# Shaping a minibinder for an oomycete Rap-GAP domain-containing protein

The target, a Rap-GAP domain-containing protein from Oomycota (possibly one domain of it): MEVNARVSHLALQKRNADEQLAQMTKPGVKSADHLIEVSNGSLKDSRNKCTLKLLEHGAKLERSLRHLDKSPTRETMKIGVIYVGKKQHTQQDILHNEKGSHAYELFLSQLGWEVDMQTHRGFVGGLDTNPKSLSNGKTTLYYASSHSEVMFHVVTMMPTKPSDLQQIDKKRHVGNDYVHIVWSDNATQAYDPSTITSHFNDVQIVIYPLRKAQRGLFLIKIHTKDKVPPFGPLQSGMVIHQADLARLVRQTAMNANRVCRSQTMLYVRPYPTRKKLVDEIVERYAVEYKESQLLTMLFGNSTSTFPSVSAPVSAE

The starting 66-residue minibinder: MIIEVEIELDSTSKEEVLKEFKKKIKLVAKLALKAIDDDDDDGDSNKFLIRFYRGDKKIVFVIDVS

The predicted pose of the binder on its target:
């Protein structure tokens, strides 16, 4: 699973590829030189599994490759993160929070890592990246794996506007998230799933710190709408040690997000889409490799019809 | 599994470019086989899209491992 994301990069930089290949030739790595030969029209592998095909250049191939290059390589997710103070129970109070307890802040630092919204080049989760406004704050919490990117909408990291009682800028984001992670320090009242008023908040994963002799343990309560398929690994009622809390909550929230999104006909996972696009390109444009074609395309008078694709990718 | 790689060819003569190409394509194939062994996805077909550059010239290949 993770290997696909590491290898499915749009491109490896020249230096990175050379370094990876050099690593494979270090002492202790078995030689495989006899496994792969290059000949006219094919790359032979002694295991008889590898074929080399040239893609016939032209305007149609170029358009297909450009379309492929614009396709996302990772699944992207937005997840709301909410702090509930010791005596808080209203949306208004909760949206005005600018920090939480020490334990909550430690949890955030283990949930993901802080990114600068002006320089971040990954998924932005709909957050404002305009350097003149930064209406959602200068930094936020991000997590990435080989297959997924998560932008957390952390209420305590978004600017609080004293003049805005409803905190519309915060509400606009967390109100559109299918999944909320809720840290509650309110020992006297259970979190009400309807506290944030919205049609989209289908799942709440609520964390209650336990006290006294059970300090360092956390009770998990999970609320879902009836239509939401089951997900894990955490289940409602579990007690989790602090050392595992952020990892298990993150994994559960990501799975929850995935099942919530699977209910919509508009969601298609990025990897199957890219695979389909590459398969179609190969089916349409692959021709038998000939060594003379390589030399003609790299040295000949006939131009490659591929325009330069080396323009820098702009930050958004 | 899909692997996408960009590689520059630095040599200037036809003989040297062919030698460099064969060397680099072999190494990409070794990396691809290593990545397939490490991948838990049981896909039936693995394709490696490879873009070779020499100056402003480009040529695109696929290694199909099945």
């Amino acid at each position: 699973m993770e290997v696909n994301a590491r290898v499915s990069h749009l491109a490896l930089q020249k230096r990175n590829a050379d370094e990876q290949l050099a690593q494979m030739t270090k002492p202790g790595v078995k030689s495989a030189d006899h496994l792969i030969e290059v000949s006219n029209g094919s790359l032979k592998d002694s295991r008889n599994k590898c074929t080399l095909k040239l893609l016939e250049h032209g305007a149609k191939l170029e358009r297909s490759l450009r379309h492929l290059d614009k396709s996302p390589t990772r699944e992207t997710m937005k997840i709301g993160v909410i702090y509930v103070g010791k005596k808080q129970h209203t949306q208004q109070d909760i949206l005005h929070n600018e920090k939480g307890s020490h334990a909550y802040e430690l949890f955030l630092s283990q949930l993901g890592w802080e990114v600068d919204m002006q320089t971040h080049r990954g998924f932005v989760g709909g957050l404002d990246t305009n350097p003149k406004s930064l209406s959602n704050g200068k930094t936020t919490l991000y997590y990435a794996s080989s297959h997924s990117e998560v932008m957390f909408h952390v209420v305590t990291m978004m600017p609080t506007k004293p003049s805005d009682l409803q905190q519309i800028d915060k509400k606009r984001h967390v109100g559109n998230d299918y999944v909320h992670i809720v840290w509650s320090d309110n020992a006297t009242q259970a979190y009400d799933p309807s506290t944030i008023t919205s049609h989209f908040n289908d799942v709440q994963i609520v964390i209650y710190p336990l006290r006294k002799a059970q300090r360092g343990l956390f009770l998990i309560k999970i609320h879902t709408k009836d239509k939401v398929p089951p997900f894990g690994p955490l289940q409602s009622g579990m007690v989790i040690h602090q050392a595992d809390l952020a990892r298990l909550v993150r994994q559960t929230a990501m799975n929850a997000n995935r099942v919530c999104r699977s209910q919509t006909m508009l969601y298609v996972r990025p990897y199957p889409t890219r695979k389909k696009l590459v398969d179609e390109i190969v089916e349409r444009y692959a021709v038998e490799y000939k060594e003379s074609q390589l030399l003609t395309m790299l040295f000949g008078n006939s131009t490659s019809t591929f325009p330069s694709v080396s323009a820098p990718v702009s930050a958004e | 599994m899909i692997i996408e790689v960009e590689i520059e060819l630095d040599s200037t003569s036809k003989e040297e470019v062919l030698k460099e190409f064969k060397k680099k394509i072999k190494l990409v194939a070794k990396l691809a086989l290593k990545a397939i062994d490490d991948d838990d996805d049981d896909g039936d077909s693995n394709k490696f899209l490879i873009r070779f550059y020499r100056g402003d010239k480009k040529i695109v290949f696929v290694i199909d491992v099945s």

The binder's third strand pairs with a target strand running from Lys49 to Leu55. Its helix reaches a hydrophobic target patch around Leu294 and Phe299, while its other strands meet target residues including Asp69, Arg274 and Asp279.

All structures and binding effects here are computed, not measured. Each variant makes substitutions in the template, the best binder so far.

## K14R+K22R+D38Q

In the binder's helix, Lys14 rests against target Leu295 and Phe299, Lys22 pairs with target Glu291, and Asp38 lacks a steady partner. What do two arginines and a glutamine do?

The variant is expected to bind about as well as the template. The pose shifts, but both arginines keep the lysines' contacts, suggesting that either long, positive side chain serves.

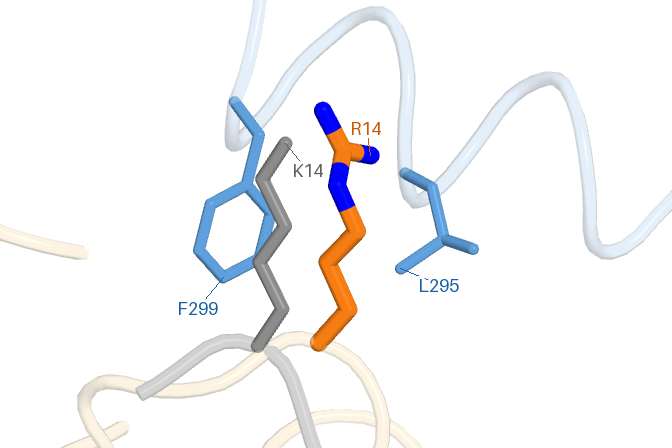
K14R beside target Leu295 and Phe299, with the old side chain gray, the new one orange and target residues blue. The close-ups each come from a single predicted structure, whose polar contacts are dashed; some don't hold up in repeat predictions, and the text doesn't count them.

## L27I+D41T+F61W

Binder Leu27 touches target Leu21, Asp41 grazes target Tyr271, and third-strand Phe61 sits among target Leu52, Leu54, Tyr289 and Leu294. How does replacing all three play out?

A much weaker binder is expected. No reliable pose emerges, so contacts cannot explain it. Tryptophan may crowd the site, though its effect is not isolated.

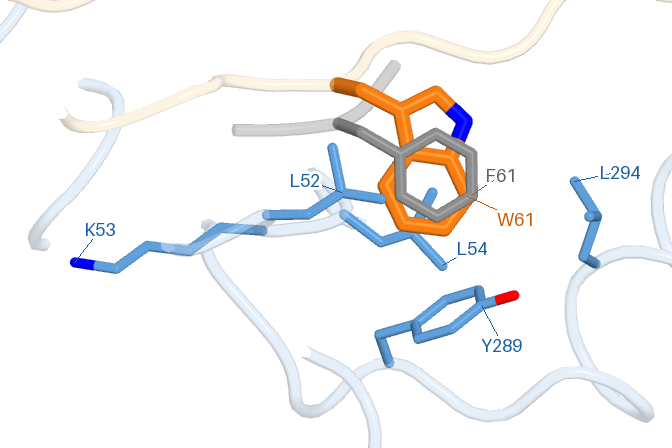
F61W with target Leu52, Leu54, Tyr289 and Leu294.

## D10K+D39E+V65W

Binder loop residues Asp10 and Asp39 have no lasting target contacts, while Val65 meets target Cys50. What follows from altering the loops and enlarging this strand residue?

Predicted binding stays about level. Trp65 and Glu39 add hydrogen bonds to target Asp45 and Ser146 respectively, perhaps offset by lost backbone pairing between binder Ser66 and target Lys49.

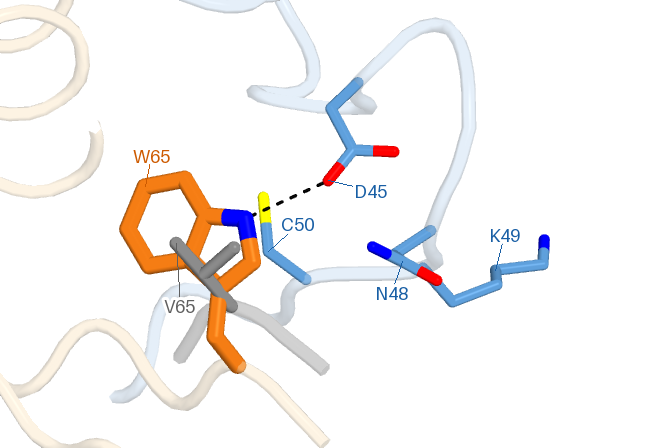
V65W with target Asp45, Asn48, Lys49 and Cys50.

## A29S

Ala29, in the binder's helix, lies against target Ile36. Does adding a hydroxyl matter?

No real change in binding is expected. Ser29 keeps the contact, probably because it is nearly as small.

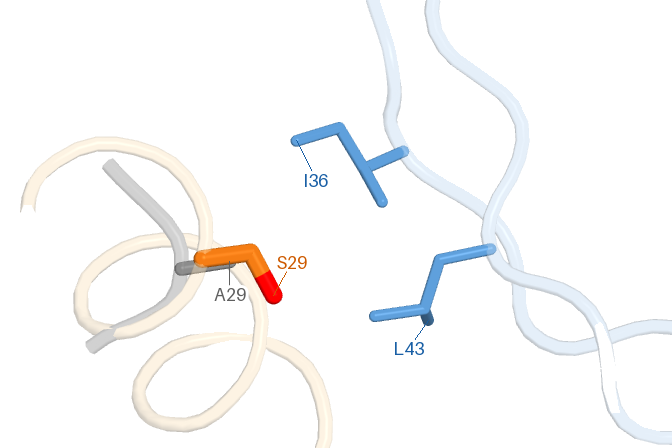
A29S with target Ile36 and Leu43.

## K30S

Next along the binder's helix, Lys30 leans on target Met24 and Ala32. What happens when it becomes serine?

The variant is expected to bind comparably. The pose moves and Ser30 only brushes target Met24 and Leu35, so the lysine's contacts seem dispensable.

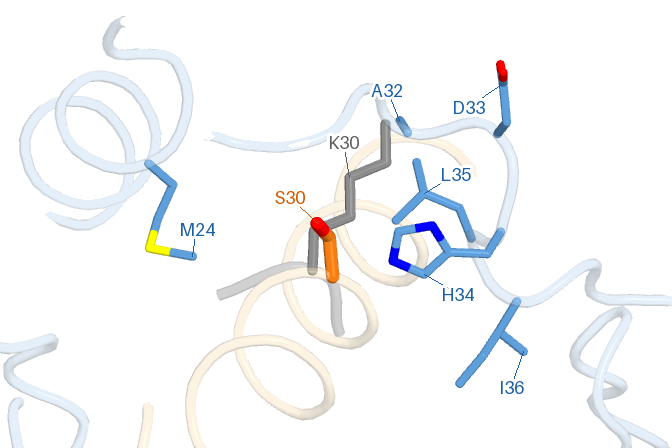
K30S with target Met24, Ala32 and Leu35.

## T12S+I59L+I63P

Binder loop residue Thr12 skims target Phe299. On the third strand, Ile59 contacts target Leu54, Leu294, Met297 and Leu298, and Ile63 meets target Leu43 and Cys50. How do their replacements fare?

This variant is expected to be a weaker binder. Leu59 keeps the same partners, but Pro63 moves to target Leu52 as the pose shifts. Proline, which lacks a backbone NH and distorts strands, is the likeliest cause.

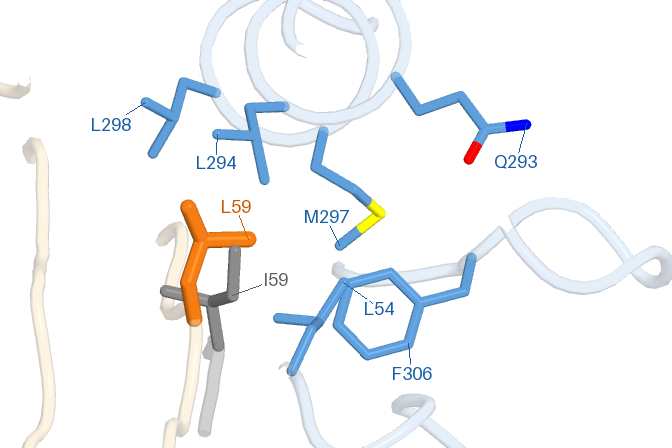
I59L with target Leu54, Leu294, Met297 and Leu298.

## D39Y

Binder Asp39 sits in a loop without a steady target partner. What does an aromatic ring do there?

Expected binding hardly moves. Tyr39 finds no lasting partner either, which probably explains why.

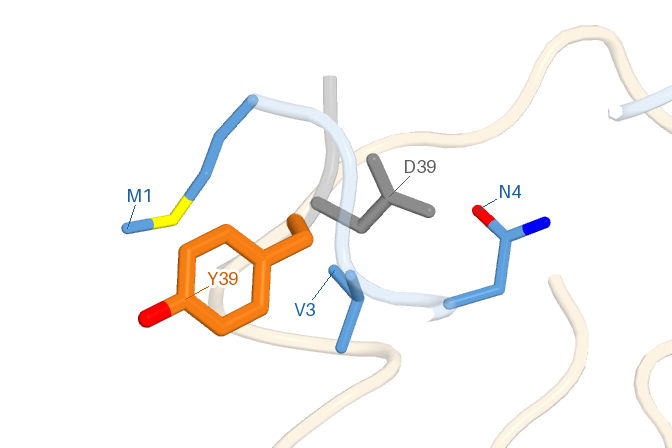
D39Y with target Met1, Val3 and Asn4.

## F61V

Binder Phe61 spans from target Leu52 and Leu54 to target Tyr289 and Leu294. What if it shrinks to valine?

The result is expected to be a stronger binder and becomes the template. Val61 keeps only target Leu52 and Leu54, while binder Leu9 gains target Leu298. A compact, strand-favoring side chain may let the paired strands settle more comfortably.

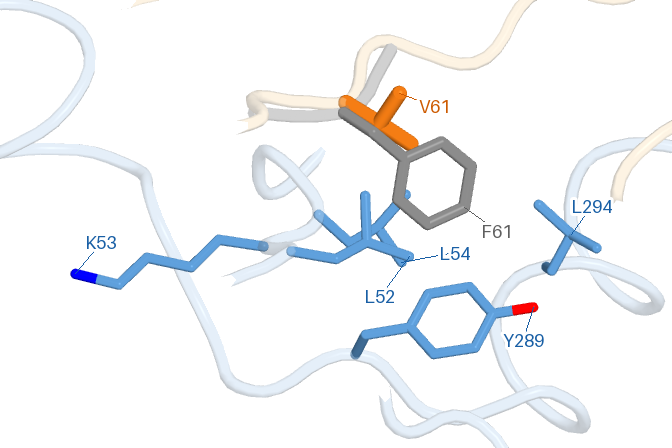
F61V with target Leu52, Leu54, Tyr289 and Leu294.

## I2V+I7V+K58Y

On the binder's first strand, Ile2 touches target Lys275 and Val278, and Ile7 touches target Ala5. Third-strand Lys58 just reaches target His57. What comes of two valines and a tyrosine?

The variant is expected to be a stronger binder, and all three substitutions carry forward. In a shifted pose, Tyr58 lies against target His57 and makes a backbone hydrogen bond to it. Val2 keeps its packing and bonds to target Tyr271, while Val7 grazes target Leu21. The ring plausibly helps, but credit cannot be divided.

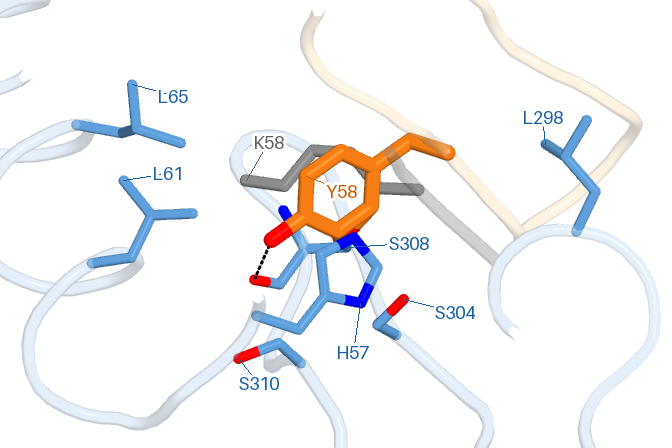
K58Y with target His57, Leu61 and Leu65.

## S13N+K22R+D37K

Binder loop residue Ser13 brushes target Phe299, while helical Lys22 and Asp37 form salt bridges with target Glu291 and Arg47. How does a set including a charge reversal fare?

Binding is predicted to be similar. Arg22 keeps its bridge, and Lys37 now faces the like charge of target Arg47, suggesting that the Asp37 bridge contributes little.

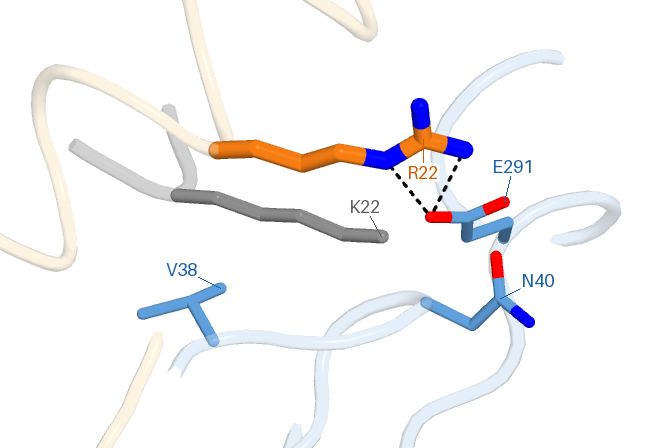
K22R with target Val38, Asn40 and Glu291.

## A35G+R51E+F52M

On the binder's second strand, Arg51 bridges to target Asp69, touches target Phe306 and lies near target Arg274. Phe52 skims target Leu298, and helical Ala35 has no steady partner. What does replacing them do?

A weaker binder is expected. Glu51 loses those contacts and merely grazes target Leu65. The broken salt bridge is a likely reason, though glycine may also loosen the helix.

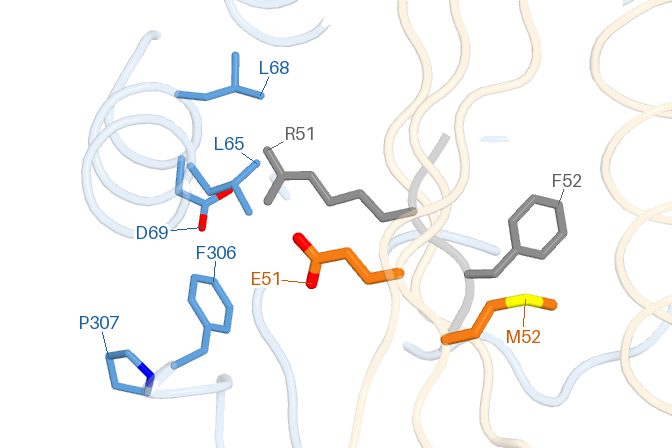
R51E+F52M with target Leu65, Asp69 and Phe306.

## E6D+L31A+Y58R

Binder Glu6, on the first strand, touches target Lys14, helical Leu31 meets target Met24, and Tyr58 engages target His57. What follows from two shorter side chains and an arginine?

This combination is expected to be a weaker binder. The pose shifts, Asp6 makes only glancing contacts, and Ala31 keeps its partner. Arg58 trades target His57 for a salt bridge with target Glu62, possibly a poor exchange.

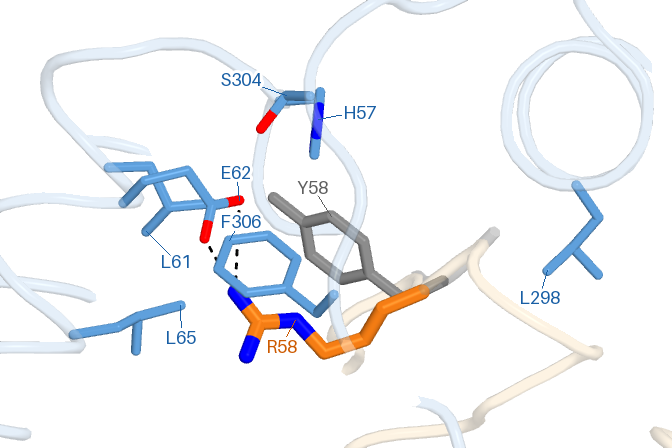
Y58R with target His57, Leu61 and Glu62.

## A29S+K47R+I59A

Binder Ala29 touches target Ile36, second-strand Lys47 meets target Asp279 and Val282, and Ile59 lies against target Leu294, Met297 and Leu298. How do serine, arginine and alanine compare?

The variant is expected to be a stronger binder and takes over as the template. Ser29 loses its contact, Arg47 keeps both partners, and Ala59 retains target Met297 and Leu298. Binder Asp64 gains a salt bridge with target Lys53. Since A29S alone changes little, reduced bulk at 59 or arginine's reach at 47 may be responsible.

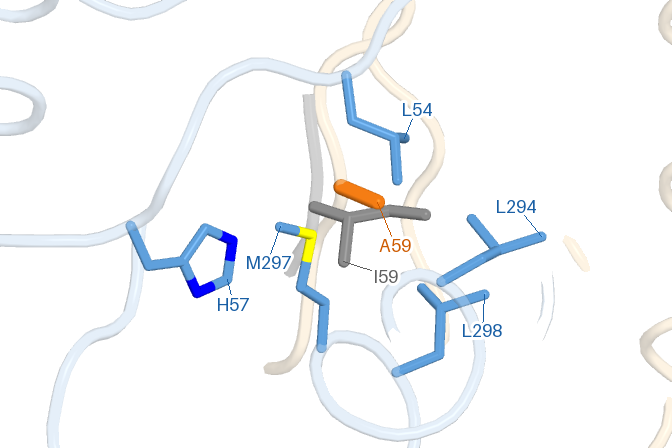
I59A with target Leu294, Met297 and Leu298.

## D56E

Binder Asp56, in the loop before the third strand, lightly touches target Thr305 and Phe306. What does one extra methylene do?

The variant is expected to be a much weaker binder. Glu56 has no steady partner, the pose shifts, and binder Arg54 and Lys57 lose hydrogen bonds to the backbone of target Leu298 and Ser302. Aspartate may shape the turn that positions these neighbors.

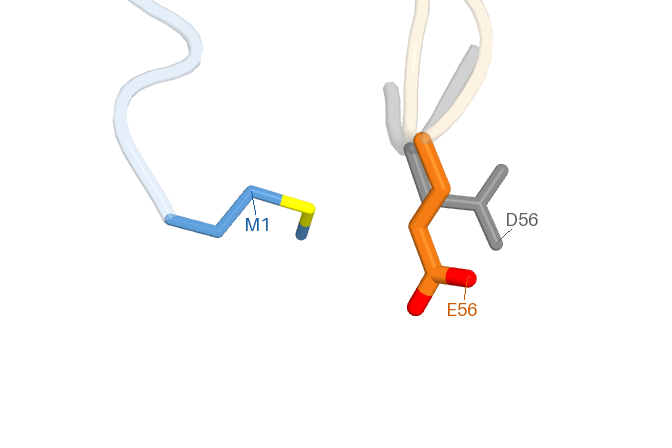
D56E with target Met1, the old binder overlaid on the new pose.

## K22R+I25L+D39Y

Binder Lys22 pairs with target Glu291, while helical Ile25 and loop residue Asp39 scarcely reach target Leu52 and His147. Do their replacements make a difference?

Predicted binding is essentially unchanged. Arg22 holds the bridge, Tyr39 brushes target Gln20, and Leu25 nestles against target Val38 and Leu52. The extra packing apparently adds little.

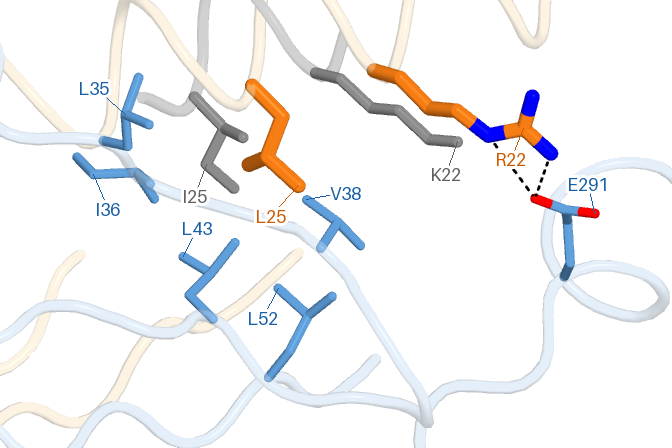
K22R+I25L with target Val38, Leu52 and Glu291.

## R54Y+Y58K+V61N

Binder Arg54 hydrogen-bonds to the backbone of target Leu298 and rests on that residue and target Phe299. Tyr58 contacts target His57 and Phe306, and Val61 touches target Leu52. What happens when these strand positions change together?

A much weaker binder is expected. Tyr54 keeps the packing without the hydrogen bond, Lys58 hardly reaches target His57, and Asn61 pairs with target Leu55 in a shifted pose. The strand register may have slipped, though no single substitution can be blamed.

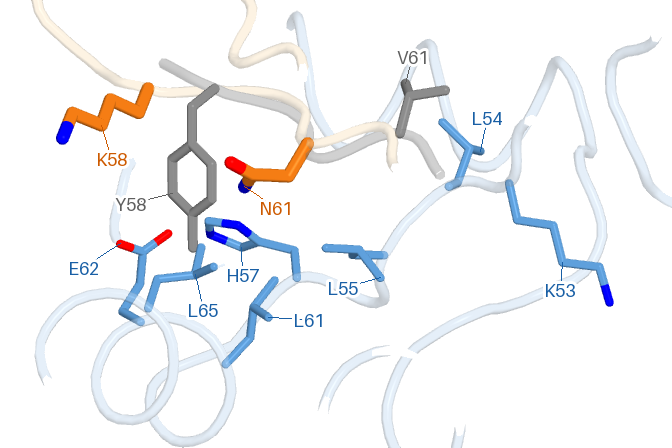
Y58K+V61N with target Lys53, Leu55 and His57.

## S13N

Binder Ser13, just before the helix, grazes target Phe299. What does asparagine do on its own?

The variant is expected to bind much like the template. Asn13 makes the same faint contact, suggesting a peripheral position.

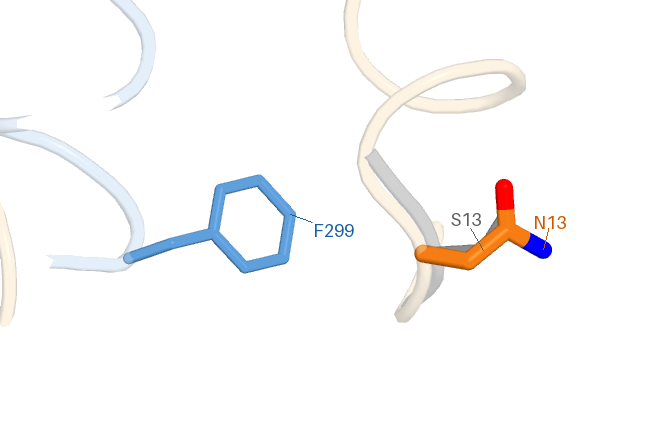
S13N with target Phe299, the old binder overlaid on the new pose.

## I2V+I7V+A29S+K47R+K58Y+I59A+F61V

The best design overall carries these substitutions. Its modelled interface is confident, and it is expected to be a much stronger binder than the starting design.

Its sequence: MVIEVEVELDSTSKEEVLKEFKKKIKLVSKLALKAIDDDDDDGDSNRFLIRFYRGDKYAVVVIDVS

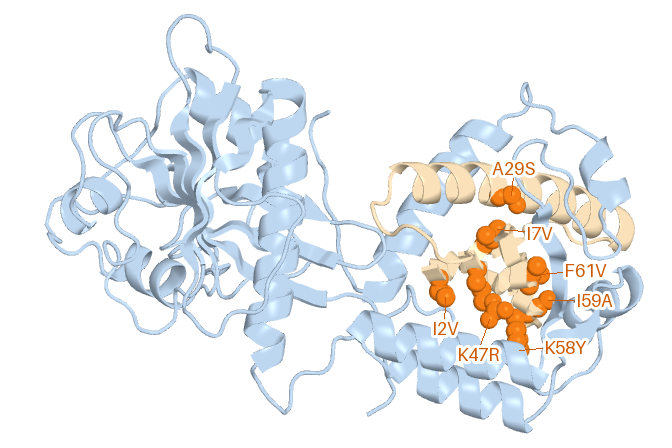
The final complex, with the target pale blue, the binder pale orange and side chains that differ from the start as orange spheres.

## What this target wants

The predictions favor a regular third strand, with binder Val60, Val62, Asp64 and Ser66 pairing with the backbone of target Leu55, Lys53, Thr51 and Lys49. A compact hydrophobic residue suits binder position 61, where valine is the only gain shown in isolation. Tyrosine at 58, against target His57, and alanine at 59 are favored within combinations.

Around that strand, the models retain positive binder side chains at 22, 47 and 51, facing target Glu291, Asp279 and Asp69. Binder Val17 and Phe21 cover target Phe299 and Leu294, while Arg54 and Lys57 bond to the nearby target backbone, apparently supported by Asp56.

The predictions argue most directly against glutamate at binder position 56. With less certainty, because these substitutions come with others, they also disfavor proline at 63, tryptophan or asparagine at 61, a positive residue at 58, glutamate at 51 and tyrosine at 54.